The target is a DUF3224 family protein from Deinococcus, or possibly one domain of it, and the binder is a nanobody of 126 residues.

Target sequence: MSAVASGTFAVTFRPPGDLPAVVPGIQELAFDKLWTGDLSGHSQGHMLAYAQTAYVALEVFTGTLAGRTGQFAFAHLGDQAQGQQRLLYRIVEGSGQGDLSGICGELSLSITDQEHRYAVHYTL

Starting nanobody: QVQLVESGGGLVQAGGSLRLSCAASGNISSMKLMGWYRQTPGSQRELVATINADGSWDAGNTNYVDSVKGRFTISGDNAKNTVYLQMSSLKPEDTAVYYCNLINISFPGGGASNYWGQGTQVTVSS

The site is built from strands and their connecting loops. The nanobody's CDR1 and CDR2 meet the target stretch from V11 to P15. In CDR3, I103 and I105 rest on target L29, F107 lies against target F9, Y55 and H116, and the residues after it hydrogen-bond to the target backbone at A51, D79 and Q80.

All structures and changes in binding here come from computation, not experiment. Numbering runs sequentially along each chain rather than by an antibody convention. Edits are always to the nanobody, and each variant is made from, and compared with, the running best.

With K32→R + N52→D + N104→G, predicted affinity is far lower, and no reliable pose emerges. Before the edits, N52 bonds to the backbone of target F13, N104 grazes target Q52, and K32 has no steady partner. Glycine may loosen CDR3, but the three effects cannot be separated.

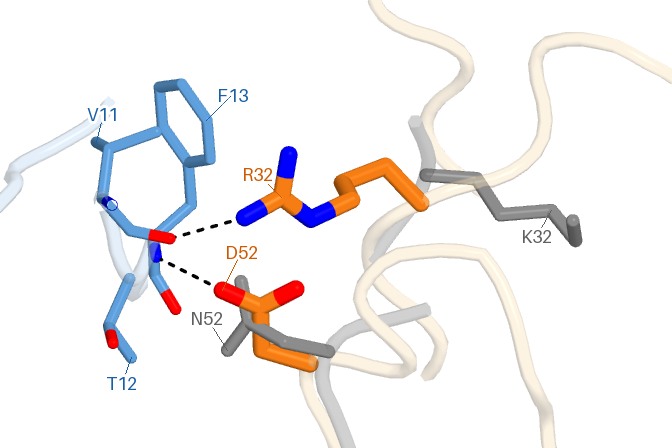
N52→D and K32→R near target V11, T12 and F13, with old side chains gray, new ones orange and target residues blue. Dashes in these pictures mark polar contacts in a single prediction; the text counts only contacts that most of the models share.

The variant S30→H + K32→R + D54→N is predicted to bind better and becomes the running best. Positions 30 and 32 still lack steady contacts. Where D54 only brushed target V11, N54 packs and hydrogen-bonds with target Q114, plausibly because an amide can both donate and accept. Nanobody N61 also reaches target T12, while L33 leaves target F13.

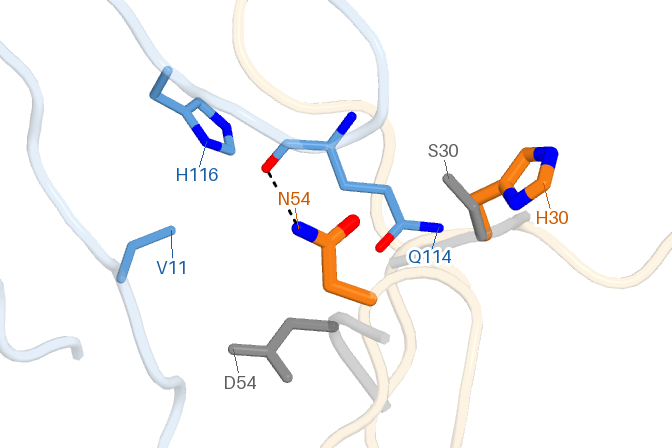
D54→N and S30→H, with target V11, Q114 and H116.

N54→E + I103→P + P108→E is predicted to destabilize the complex severely, leaving its geometry uncertain. Each edit disturbs an existing contact: N54 with target Q114, I103 with target L29, and P108 with target L87, L109 and I111. A charge would probably sit poorly on that last, hydrophobic patch, and proline at 103 may distort CDR3.

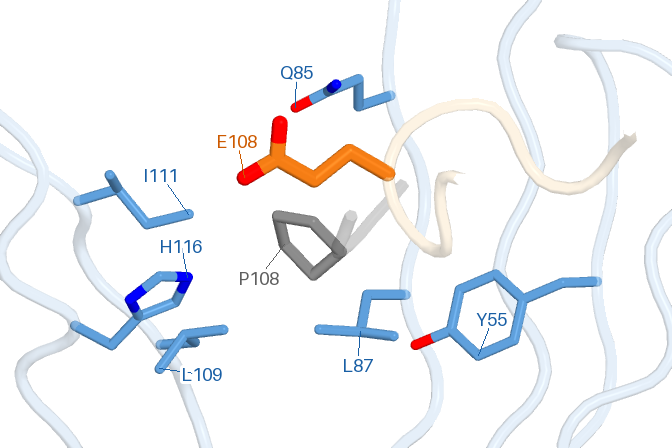
P108→E laid onto the earlier design's pose, with target Y55, Q85, L87, L109, I111 and H116.

After N104→S + F107→M + P108→L, the modelled interaction gets weaker. M107 trades the ring's contacts with target F9, Y55, L109 and H116 for target F13. L108 bonds through its backbone to target Q85 but loses target L87, and S104 remains marginal. Nanobody G110 gains a backbone bond to target T53, while N54 loses target Q114. Thinner packing around 107 and 108 may contribute to the result.

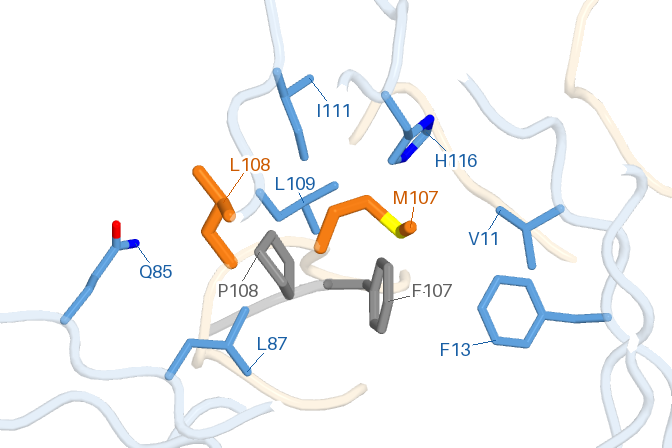
F107→M and P108→L, with target F13, Q85, L87, L109, I111 and H116.

S106→G + P108→N + N114→G is predicted to be harmless but no improvement, so the running best stands. The pose shifts. N108 and G114 give up most of their predecessors' contacts, and N54 loses target Q114. New backbone bonds from G106 and N104 to target Q52, along with M31 packing on target H116, may compensate.

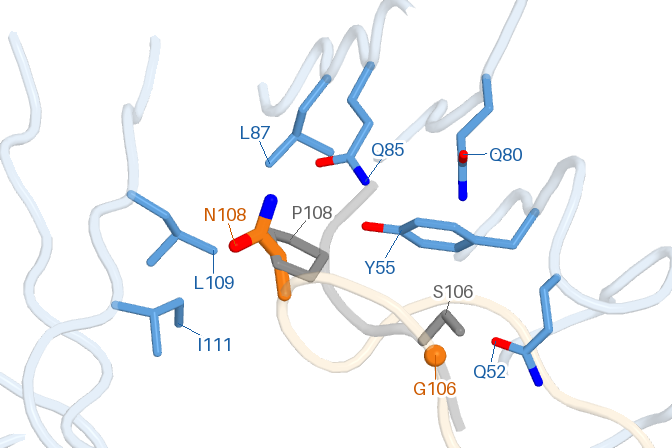
P108→N and S106→G, with target Q52, Y55, Q80, Q85, L87, L109 and I111.

The combination L33→F + G55→S + F107→H is predicted to bind much worse, and the nanobody cannot be placed with confidence. A ring at 33 might crowd target R14 and P15, where leucine fitted. Histidine is also more polar than the phenylalanine that lay against target F9, Y55 and L109. G55 had little contact to lose.

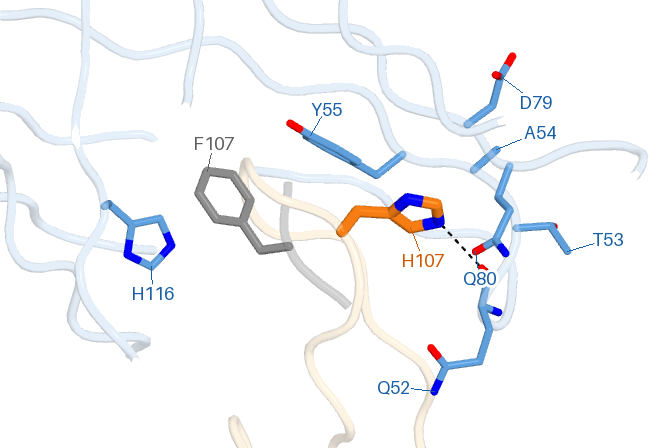
F107→H, with target Q52, T53, A54, Y55, D79, Q80 and H116.

I105→D + G109→L + G110→I is predicted to be very harmful and yields no dependable pose. Aspartate puts a charge where isoleucine packed on target F13 and L29. G109 paired its backbone with target D79 and Q80, and G110 skimmed target Q52 through Y55, so bulky replacements may have no room.

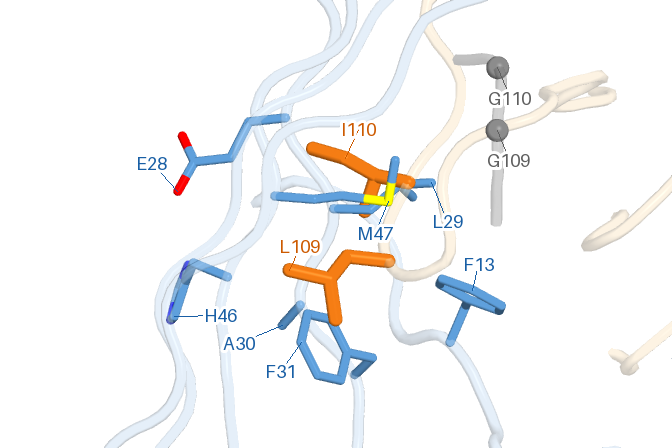
G109→L and G110→I laid onto the earlier design's pose, with target F13, E28, L29, A30, F31, H46 and M47.

Predicted affinity is lower with N104→L + S106→T + G110→S. Locally, contacts increase: L104 bonds through its backbone to target Q52, T106 keeps the serine's bond to that residue, and S110 bonds to target T53, A54 and Q80. Elsewhere, L33 leaves target R14 and N54 loses its bonds to target Q114. Added hydrogen bonds in one place need not improve the whole interface.

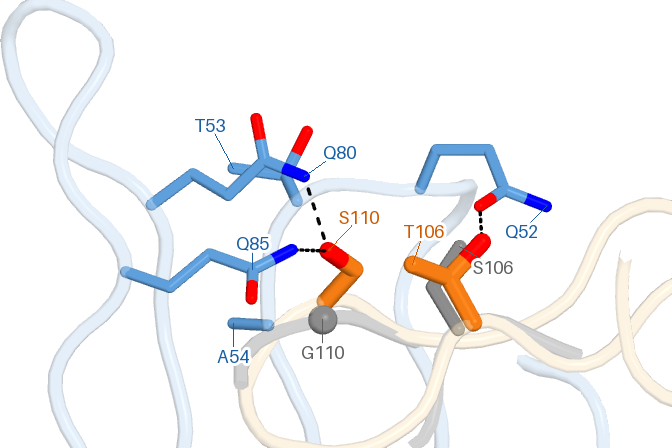
G110→S and S106→T, with target Q52, T53, A54, Q80 and Q85.

With T50→Y + F107→M + N114→S, the modelled interaction gets stronger, and these edits are carried forward. Y50 covers target R14 as well as P15, which suits a broad ring. M107 now packs on target F13, M47 and Y55, while S114 largely lets go of target Q27. Nanobody L33 regains target F13 and G111 pairs with the backbone of target Q52, though N54, N61 and G109 each give up some contact. Methionine at 107 also appeared in a variant predicted to be weaker, so its value may depend on its neighbours.

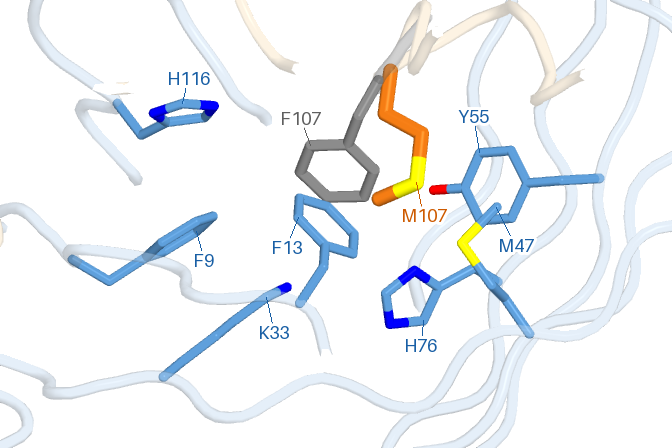
F107→M, with target F9, F13, K33, M47, Y55, H76 and H116.

Y50→T + M107→I + P108→L is predicted to destabilize the complex. T50 no longer reaches target R14. I107 moves from target F13, M47 and Y55 to I111 and H116, and L108 loses target L87 and L109. Despite some gains elsewhere, nanobody S106 and G111 lose bonds to target Q52, and G110 to target Y55, suggesting that CDR3 is less well seated.

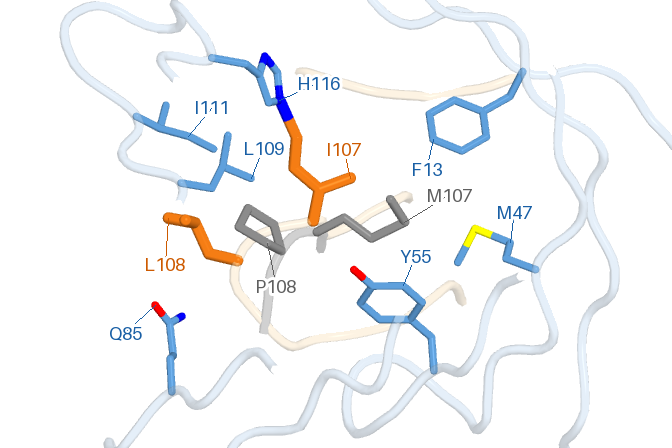
P108→L and M107→I, with target F13, M47, Y55, Q85, L109, I111 and H116.

On its own, I105→F is predicted to bind worse. The ring touches target F13 and L29, just as isoleucine did. A few contacts appear elsewhere, but nanobody L33 loses target F13 and R14, and G109 loses its backbone bond to target Q80. The larger side chain probably displaces its neighbours without finding new surface.

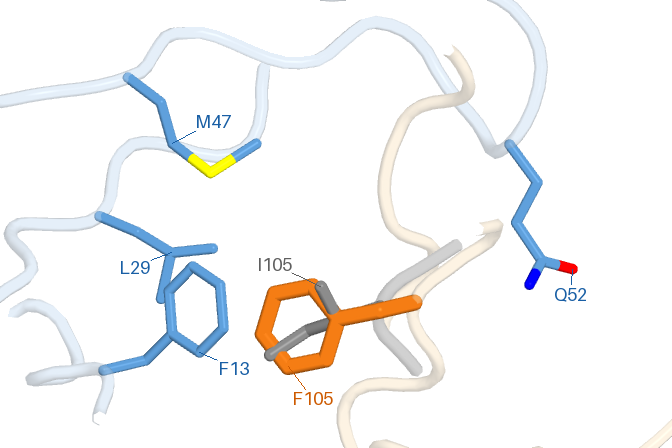
I105→F, with target F13, L29, M47 and Q52.

The single edit N52→D is predicted to be helpful and joins the running best. Aspartate bonds to the backbone of target F13, as asparagine did, and its charge may make it a better acceptor. Nanobody R32 now engages target V11 and F13, and framework R45 pairs with the backbone of target L19, while M31, L33 and S113 lose some contact. Since R32 and D52 work together here, suspicion for the first variant's result falls on N104→G, although the backgrounds differ.

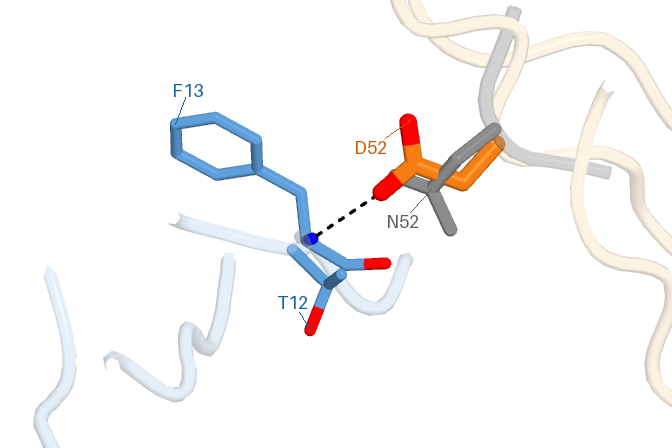
N52→D, with target T12 and F13.

For Y50→F + G111→Y + S113→G, predicted affinity is much lower. F50 keeps the tyrosine's packing, and Y111 spreads over target Q52 through Y55 and G78 through Q80, far beyond what glycine covered. However, G113 loses the serine's bond to target Q52. Backbone bonds from N104 to target Q52 and from G109 to target D79 also vanish, and M107 leaves target Y55. The ring at 111 may wedge CDR3 out of place.

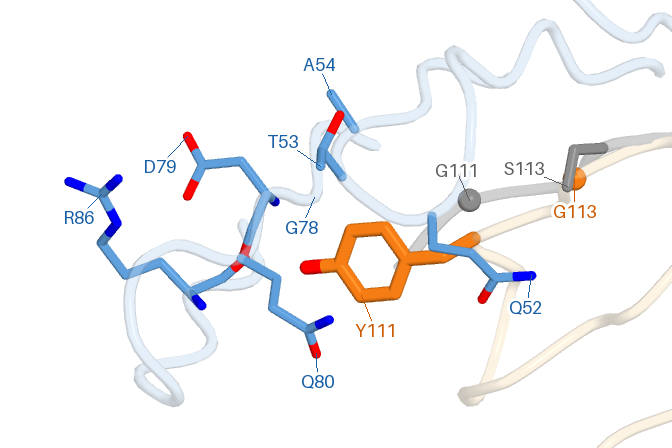
G111→Y and S113→G, with target Q52, T53, A54, G78, D79, Q80 and R86.

The modelled interaction gets far weaker with Y50→K + A112→S + S113→N, and no trustworthy pose remains. Lysine swaps the ring on target R14 and P15 for a positive charge that the arginine may repel. A112 and S113 fitted closely against target Q27, A51 and Q52, where even modest enlargement could be costly.

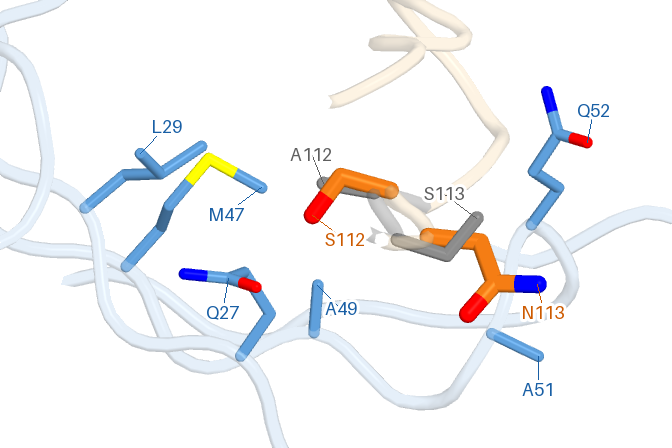
A112→S and S113→N, with target Q27, L29, M47, A49, A51 and Q52.

Y50→K + G111→R + S114→L is predicted to be strongly harmful, with the binding mode unresolved. Lysine again replaces the ring beside target R14, and arginine must fit where glycine skimmed the target. Leucine cannot make the side-chain hydrogen bond that S114 forms with target Q27 in the running best.

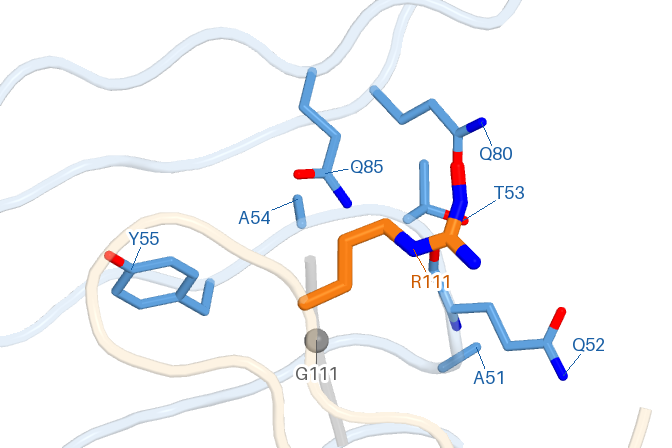
G111→R, with target A51, Q52, T53, A54, Y55, Q80 and Q85.

The variant D52→Y + N104→P + G111→K is predicted to bind far worse, and its pose is uncertain. Tyrosine is probably too long to reproduce the bond from D52 to target F13. Proline removes both the backbone NH and the amide of N104, which had come to pack and bond with target Q52. Lysine adds bulk and charge at 111.

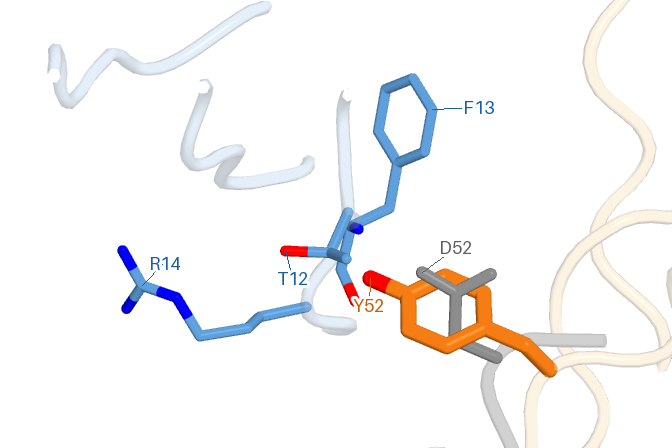
D52→Y laid onto the earlier design's pose, with target T12, F13 and R14.

The best design overall carries S30→H + K32→R + T50→Y + N52→D + D54→N + F107→M + N114→S. It is predicted to bind far better than the starting nanobody, with a confidently modelled interface.

Final nanobody: QVQLVESGGGLVQAGGSLRLSCAASGNISHMRLMGWYRQTPGSQRELVAYIDANGSWDAGNTNYVDSVKGRFTISGDNAKNTVYLQMSSLKPEDTAVYYCNLINISMPGGGASSYWGQGTQVTVSS

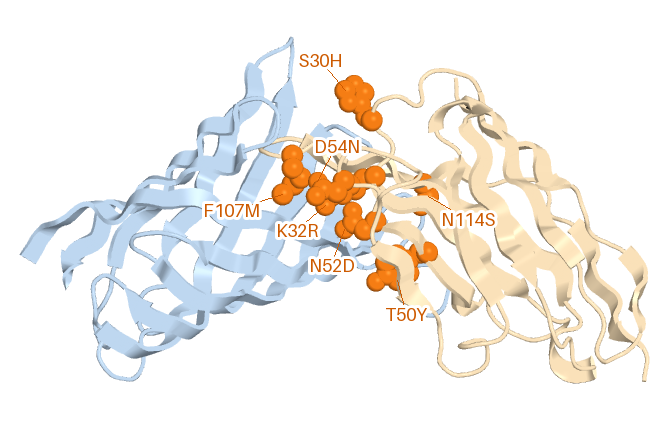
The whole final complex, with the target pale blue, the nanobody pale orange and side chains that differ from the start as orange spheres.

The predictions favor a binder that surrounds target F13 and P15. On the nanobody, that means aspartate at 52 for the backbone of target F13, arginine at 32 and leucine at 33 packing alongside, and tyrosine at 50 over target R14 and P15. Framework Y37, Q44, R45, L47 and W116 extend the interface along the target loop from P16 to P20, although E46 sits near the like charge of target D18.

In CDR3, the predictions favor isoleucines at 103 and 105 on target L29, methionine at 107 on target Y55, and proline at 108 on target I111. Small polar side chains at 104, 106 and 113 serve target Q52, and serine at 114 serves target Q27. Glycines at 109 to 111 and alanine at 112 appear to let the loop lie close enough for backbone pairing.

The predictions disfavor a ring at 105, bulk in the glycine run, charges on the hydrophobic patches, lysine at 50, and glycine or proline at 104. Only the preferences for D52 over asparagine and I105 over phenylalanine rest on isolated edits; the others are inferred from contacts and from edits made together.